Client: The target is an Smr domain-containing protein: MQIIDLHGVSHRDVYGMIEKPCVDGDIPFVVITGKSNTMKKIVSQIVATFGLHTKEKLGNTGRLIVCEDQPTV

The starting nanobody, numbered sequentially along its chain, is: QVQLQESGGGLVQAGGSLRLSCAASRSYLGSAKVNWYRQPPGMQRELVATIQPRGSTTYADSVKGRFTISRDRARNTVYLQMNSLKPEDTGVYYCNAAPYNIDTLEVKSYWGQGTQVTVSS

All structures and binding outcomes here are computed predictions, not measurements.

The first round makes P53R in the nanobody's CDR2. What happens?

Consultant: Pro53 has no contacts to assign, since the starting design has no reliable pose. The variant is predicted to bind more weakly. It also lacks a reliable pose, so the cause is unclear, and the edit is dropped.

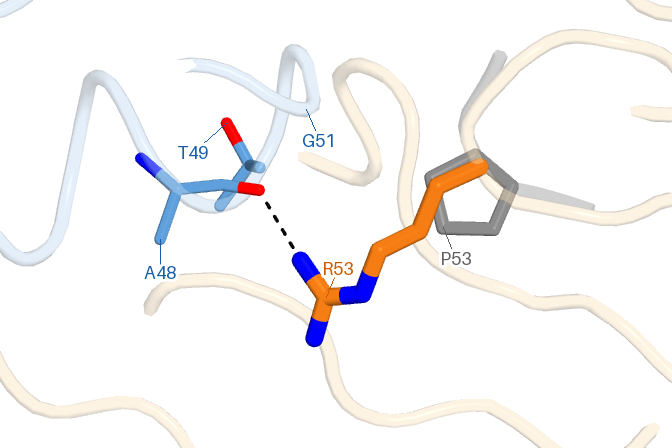
P53R near target Ala48, Thr49 and Gly51, with the old binder overlaid on the new pose (old side chain gray, new orange, target residues blue). Each close-up shows one of several predicted models, with close polar atoms joined by dashes; the text goes by what most predictions agree on, which may be fewer bonds.

Client: What about S56R in CDR2, with Y100W and D103E in CDR3?

Consultant: Again, the old residues have no dependable contacts. This combination is predicted to boost binding and becomes the best design so far. Trp100 lies against the target's Tyr15, Ile42, Gln45 and Ile46, a largely hydrophobic helical patch suited to a broad ring. Arg56 and Glu103 make no consistent contact, but this round cannot apportion the credit.

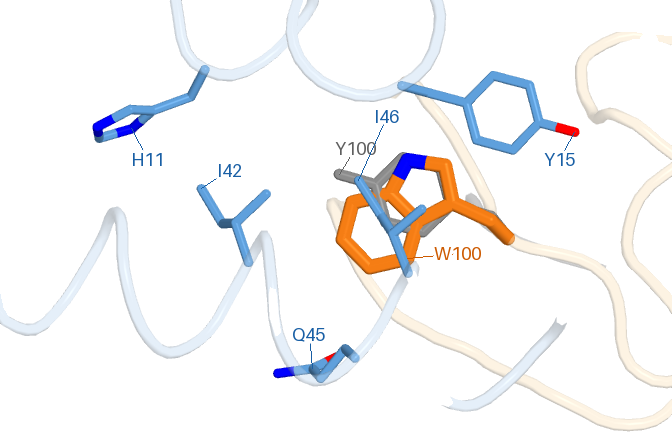
Y100W beside target His11, Tyr15, Ile42, Gln45 and Ile46.

Client: And reversing just one of those, with W100Y?

Consultant: That takes the tryptophan off the Tyr15 patch. Predicted binding is about the same, and Trp100 stays. Tyr100 still covers target Tyr15 and Ile46, though it loses Ile42 and Gln45, and binder Ser31 comes off Tyr15. Either ring seems adequate, so the previous gain probably owes something to the other two edits.

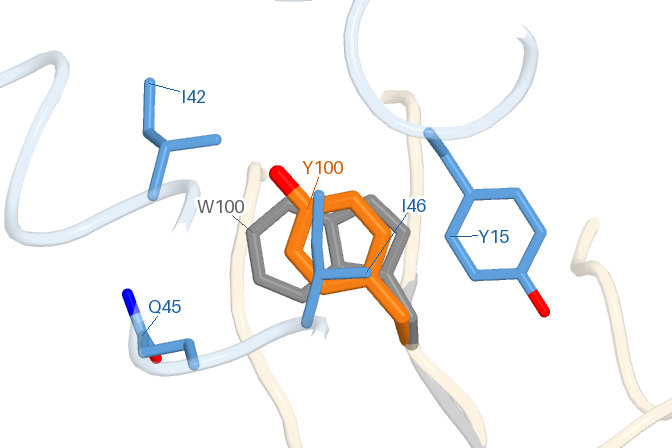
W100Y beside target Tyr15, Ile42, Gln45 and Ile46.

Client: How do S31D, P53W and R54K fare together?

Consultant: Ser31, in CDR1, rests on target Tyr15 and Phe50, Pro53 sits on Thr49 and Phe50, and Arg54 hydrogen-bonds to the backbone of Cys22. The variant is a far poorer predicted binder and is discarded. No credible pose remains. Added charge, added bulk or the loss of arginine's hydrogen bond could each be responsible.

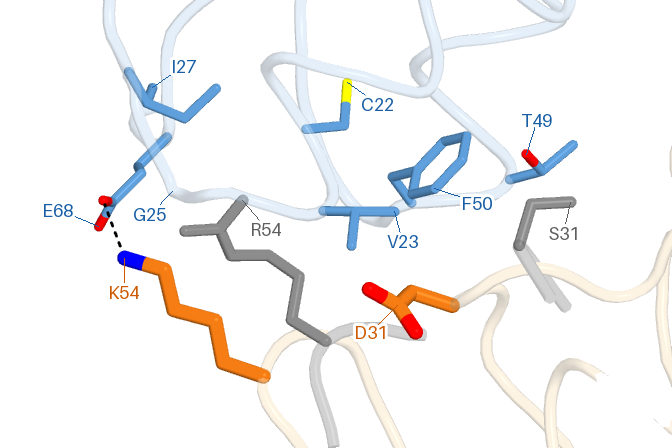
R54K and S31D with target Cys22, Val23, Gly25, Ile27, Thr49, Phe50 and Glu68.

Client: What do I102E, L105V and E106P do in CDR3?

Consultant: Ile102 grazes target Arg12, Leu105 leans on His11, and Glu106 brushes Gln45. The trio scores far below the best design so far, with no dependable pose. Stripping hydrophobic surface or constraining the loop with proline might explain it, but the effects cannot be separated.

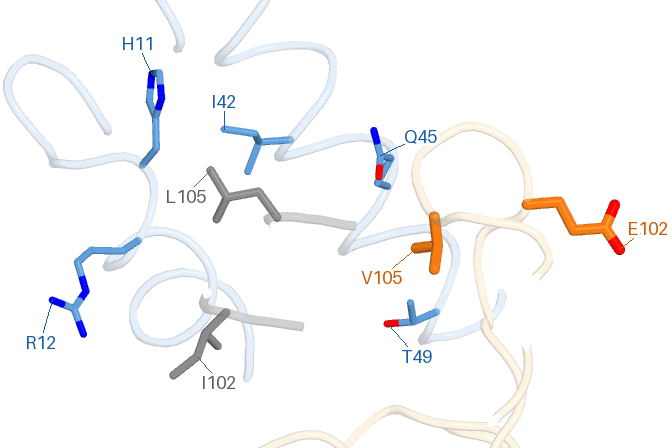
L105V and I102E overlaid on the earlier pose, near target His11, Arg12, Ile42, Gln45 and Thr49.

Client: What about R54Y alone?

Consultant: It replaces the arginine that bonds to the target's Cys22 backbone. The edit is predicted to diminish binding sharply, and the pose becomes uncertain. Tyrosine probably cannot match the flexible reach and multiple hydrogen-bond donors that arginine offers backbone carbonyls.

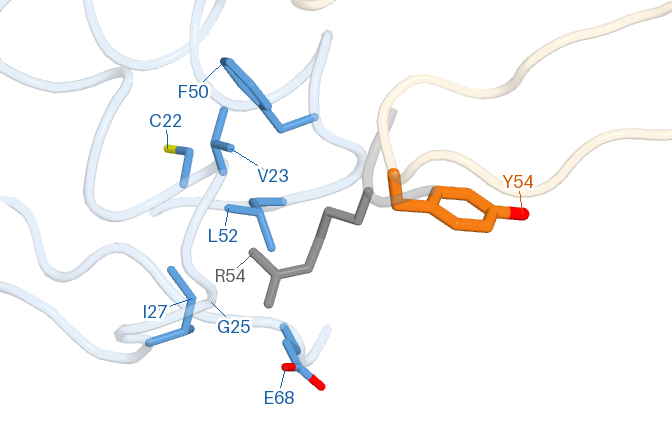
R54Y near target Cys22, Val23, Gly25, Ile27, Phe50, Leu52 and Glu68.

Client: And R54E?

Consultant: The same Cys22 bond is at stake. This variant is predicted to bind much more weakly, again without a settled pose, so Arg54 stays. Glutamate cannot donate to a carbonyl, and its charge may be unwelcome near target Glu68.

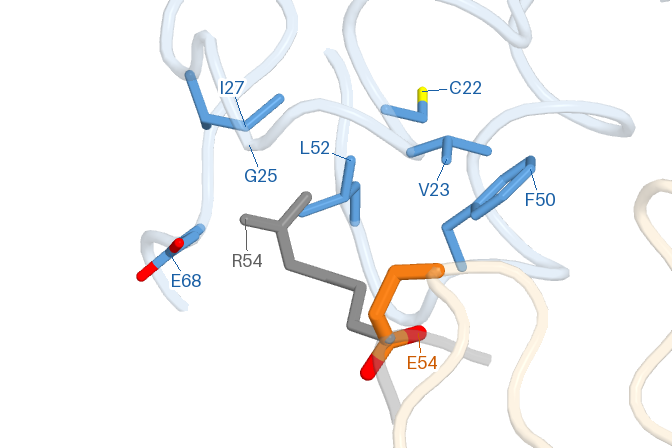
R54E near target Cys22, Val23, Gly25, Ile27, Phe50, Leu52 and Glu68.

Client: The next round combines W100R, L105F and V107N.

Consultant: Trp100 covers the target's Tyr15 patch, Leu105 meets His11, and Val107 rests on Thr49. The result is a much poorer predicted binder that cannot be placed reliably. Two nonpolar contact residues turn polar and another grows, so any of them could be to blame.

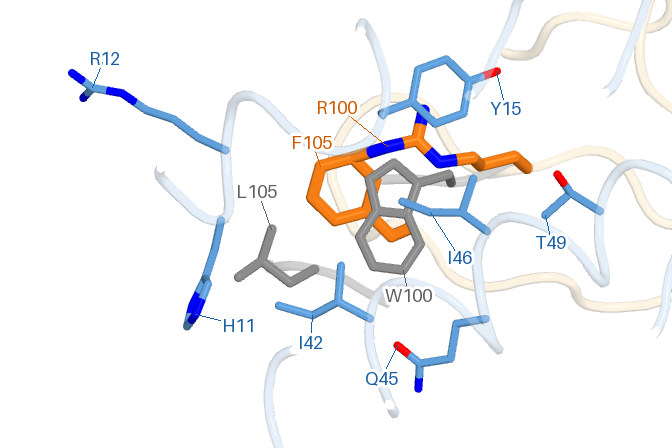
W100R and L105F with target His11, Arg12, Tyr15, Ile42, Gln45, Ile46 and Thr49.

Client: What does W100A do by itself?

Consultant: It removes the ring lying on target Tyr15, Ile42, Gln45 and Ile46. The variant scores far below the best design so far and has no trustworthy pose. Since tyrosine is tolerated, a methyl group is probably just too small to cover the patch.

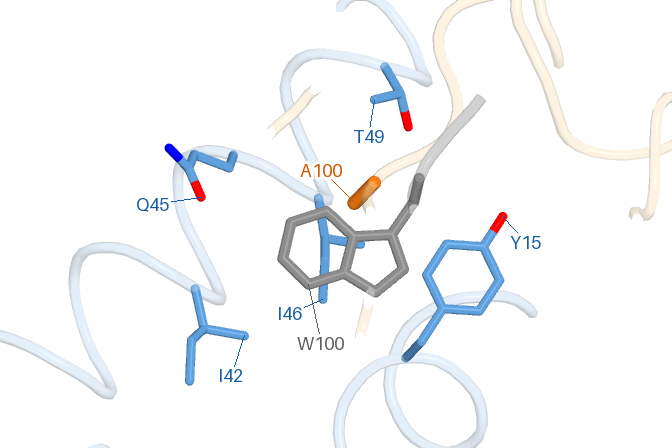
W100A near target Tyr15, Ile42, Gln45, Ile46 and Thr49.

Client: How about V34I in CDR1?

Consultant: Val34 has no consistent contact with the target. The edit is predicted to boost binding and is carried forward. Ile34 makes no steady contact either, but Arg54 gains hydrogen bonds to the backbone of target Pro21 and Gly25 and packs against Ile27. Meanwhile, binder Ser31 loses its packing on Tyr15, and binder Arg73 leaves Val23. The extra carbon may act indirectly, adjusting how the loops sit.

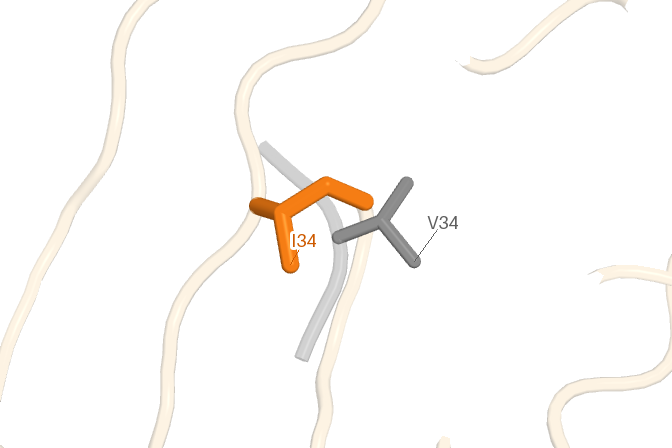
V34I, with no target residue close enough to be drawn.

Client: And S31N?

Consultant: Ser31 now only skims target Tyr15, Glu19, Val23 and Phe50. Predicted binding is essentially unchanged, so serine stays. Asn31 holds no steady contact, suggesting those light touches contribute little.

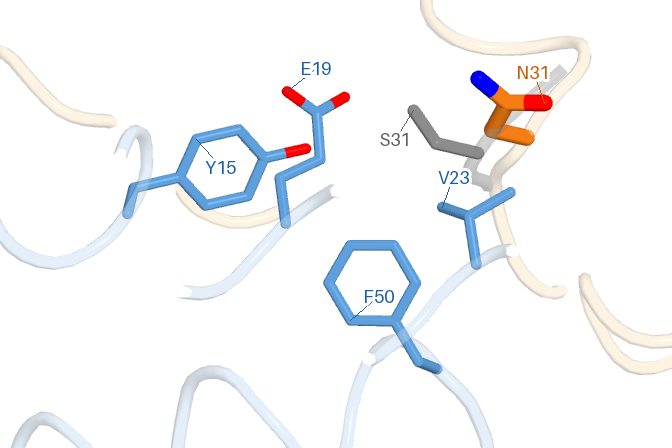
S31N near target Tyr15, Glu19, Val23 and Phe50.

Client: What follows from R54F, P99T and V107H?

Consultant: Arg54 bonds to the target backbone at Pro21, Cys22, Val23 and Gly25, and packs against Val23 and Ile27. Pro99 grazes Thr49, while Val107 grazes Gln45 and Thr49. The set is predicted to diminish binding greatly, leaving no reliable pose. Phenylalanine's side chain cannot make those bonds, which fits the earlier Arg54 results, though the other edits may contribute.

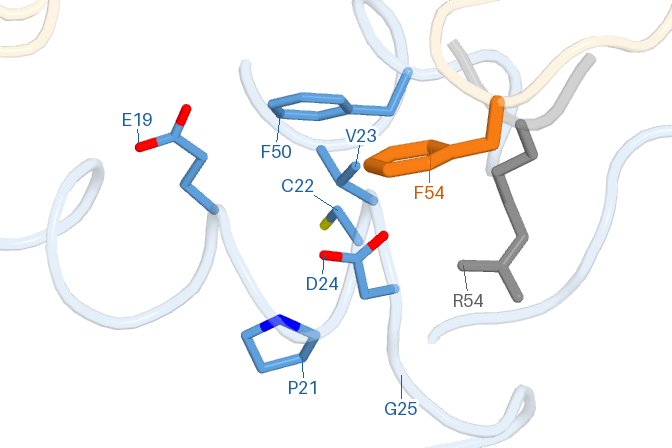
R54F overlaid on the earlier pose, near target Glu19, Pro21, Cys22, Val23, Asp24, Gly25 and Phe50.

Client: What about L105I?

Consultant: Leu105 lies against target His11 and Arg12. Its isomer is predicted to bind far more weakly, with no convincing pose, and is rejected. Hydrophobicity barely changes, so shape is the likely issue: branching nearer the backbone may spoil the fit or the loop's conformation.

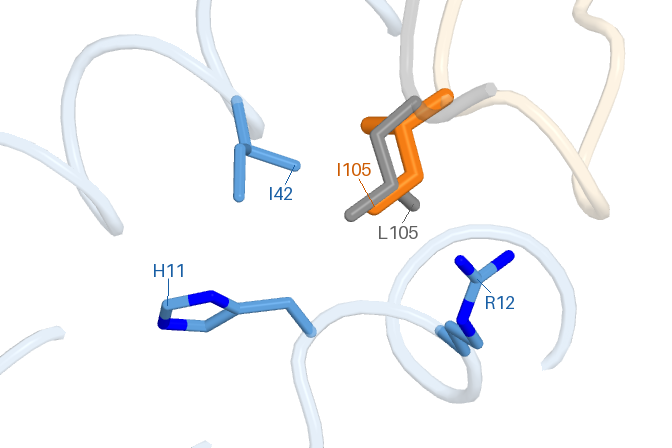
L105I beside target His11, Arg12 and Ile42.

Client: How do R56N, I102L and V107S compare?

Consultant: In the best design so far, Arg56 forms a salt bridge with target Glu68 and bonds to the Asp69 backbone. Ile102 packs against Arg12 and Tyr15, and Val107 brushes Gln45 and Thr49. The variant is a poorer predicted binder and is set aside. Asn56 has no lasting contact, Leu102 keeps only Tyr15, and Ser107 just reaches Thr49. Binder Lys33 gains a backbone hydrogen bond with Thr49, but that apparently fails to offset the combined losses.

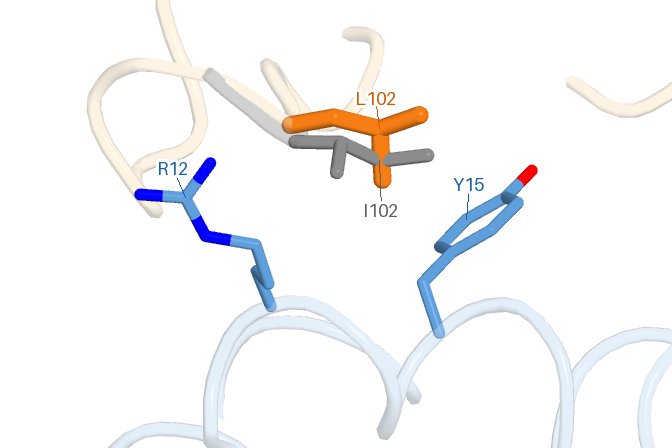
I102L beside target Arg12 and Tyr15.

Client: And T58Y in CDR2?

Consultant: Thr58 makes only glancing contact with target Thr72. The variant scores about level with the best design so far, and threonine stays. Tyr58 finds no steady partner, so this position is probably peripheral.

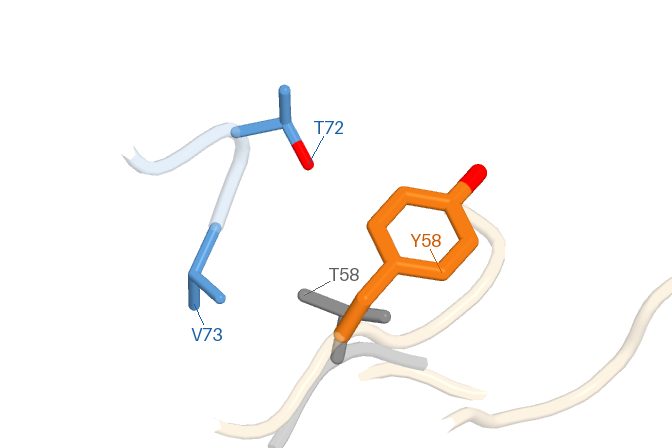
T58Y near target Thr72 and Val73.

Client: What happens with K33I in CDR1?

Consultant: Lys33 only just reaches target Thr49. The variant is predicted to bind more tightly and becomes the best design so far. Ile33 packs against Thr49, Phe50 and Gly51, and its backbone hydrogen-bonds to that of Thr49. A compact hydrophobic side chain probably suits this uncharged helix end better than lysine does.

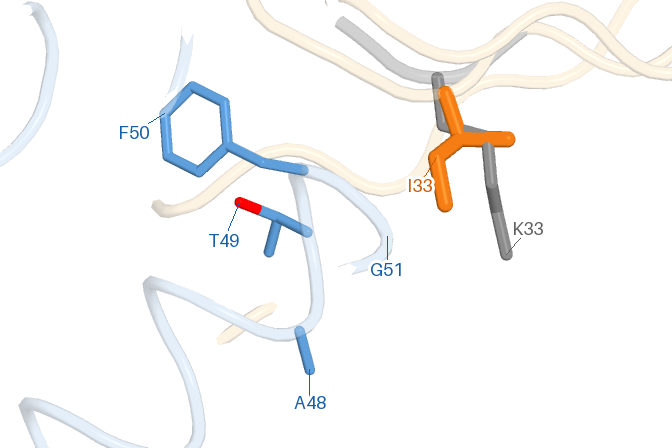
K33I beside target Ala48, Thr49, Phe50 and Gly51.

Client: And W100P?

Consultant: Trp100 still spans target Tyr15, Ile42, Gln45 and Ile46. Proline is predicted to diminish binding severely, and no reliable pose survives. Like alanine, it probably leaves the patch uncovered, and it may also distort CDR3.

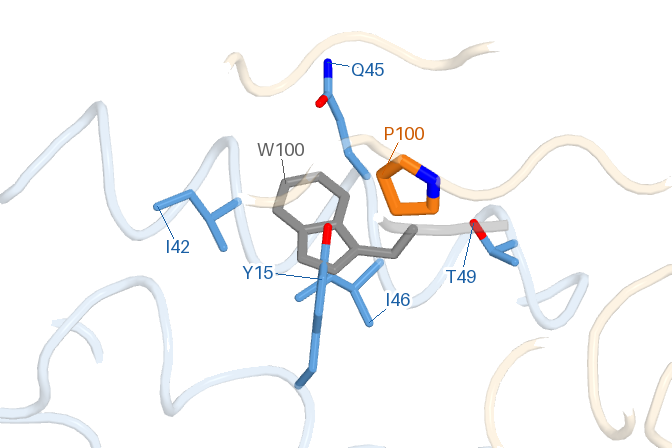
W100P near target Tyr15, Ile42, Gln45, Ile46 and Thr49.

Client: Which design is best overall?

Consultant: The one carrying K33I, V34I, S56R, Y100W and D103E. It is a far better predicted binder than the start, though its modelled interface is only moderately certain. Its sequence is: QVQLQESGGGLVQAGGSLRLSCAASRSYLGSAIINWYRQPPGMQRELVATIQPRGRTTYADSVKGRFTISRDRARNTVYLQMNSLKPEDTGVYYCNAAPWNIETLEVKSYWGQGTQVTVSS

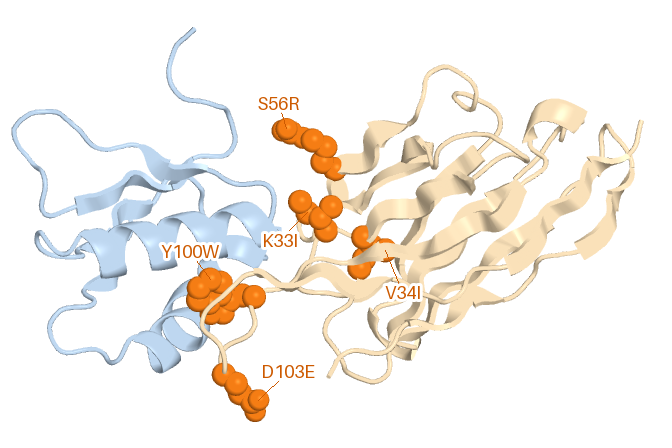
The final complex, with the target pale blue, the binder pale orange and side chains that differ from the start as orange spheres.

Client: So what does this target want from a binder?

Consultant: The predictions favor a large aromatic at binder position 100, tryptophan or tyrosine, over the target's Tyr15 patch. They favor arginine at 54, which in the final model bonds to the backbone of target Pro21, Cys22 and Gly25, packs against Val23, Ile27 and Leu52, and forms a salt bridge with Glu68. They also favor leucine at 105 against His11 and Arg12, isoleucine at 33 against Thr49 to Gly51, and isoleucine at 34, apparently as support.

Binder Pro53, Ile102 and Val107 add nonpolar contact with target Phe50, Tyr15 and Thr49 respectively, though their individual worth is less certain. Positions 31 and 58 each tolerate the one substitution tested alone. The changes to avoid, on these predictions, are shrinking residue 100, replacing Arg54, and swapping Leu105 even for isoleucine.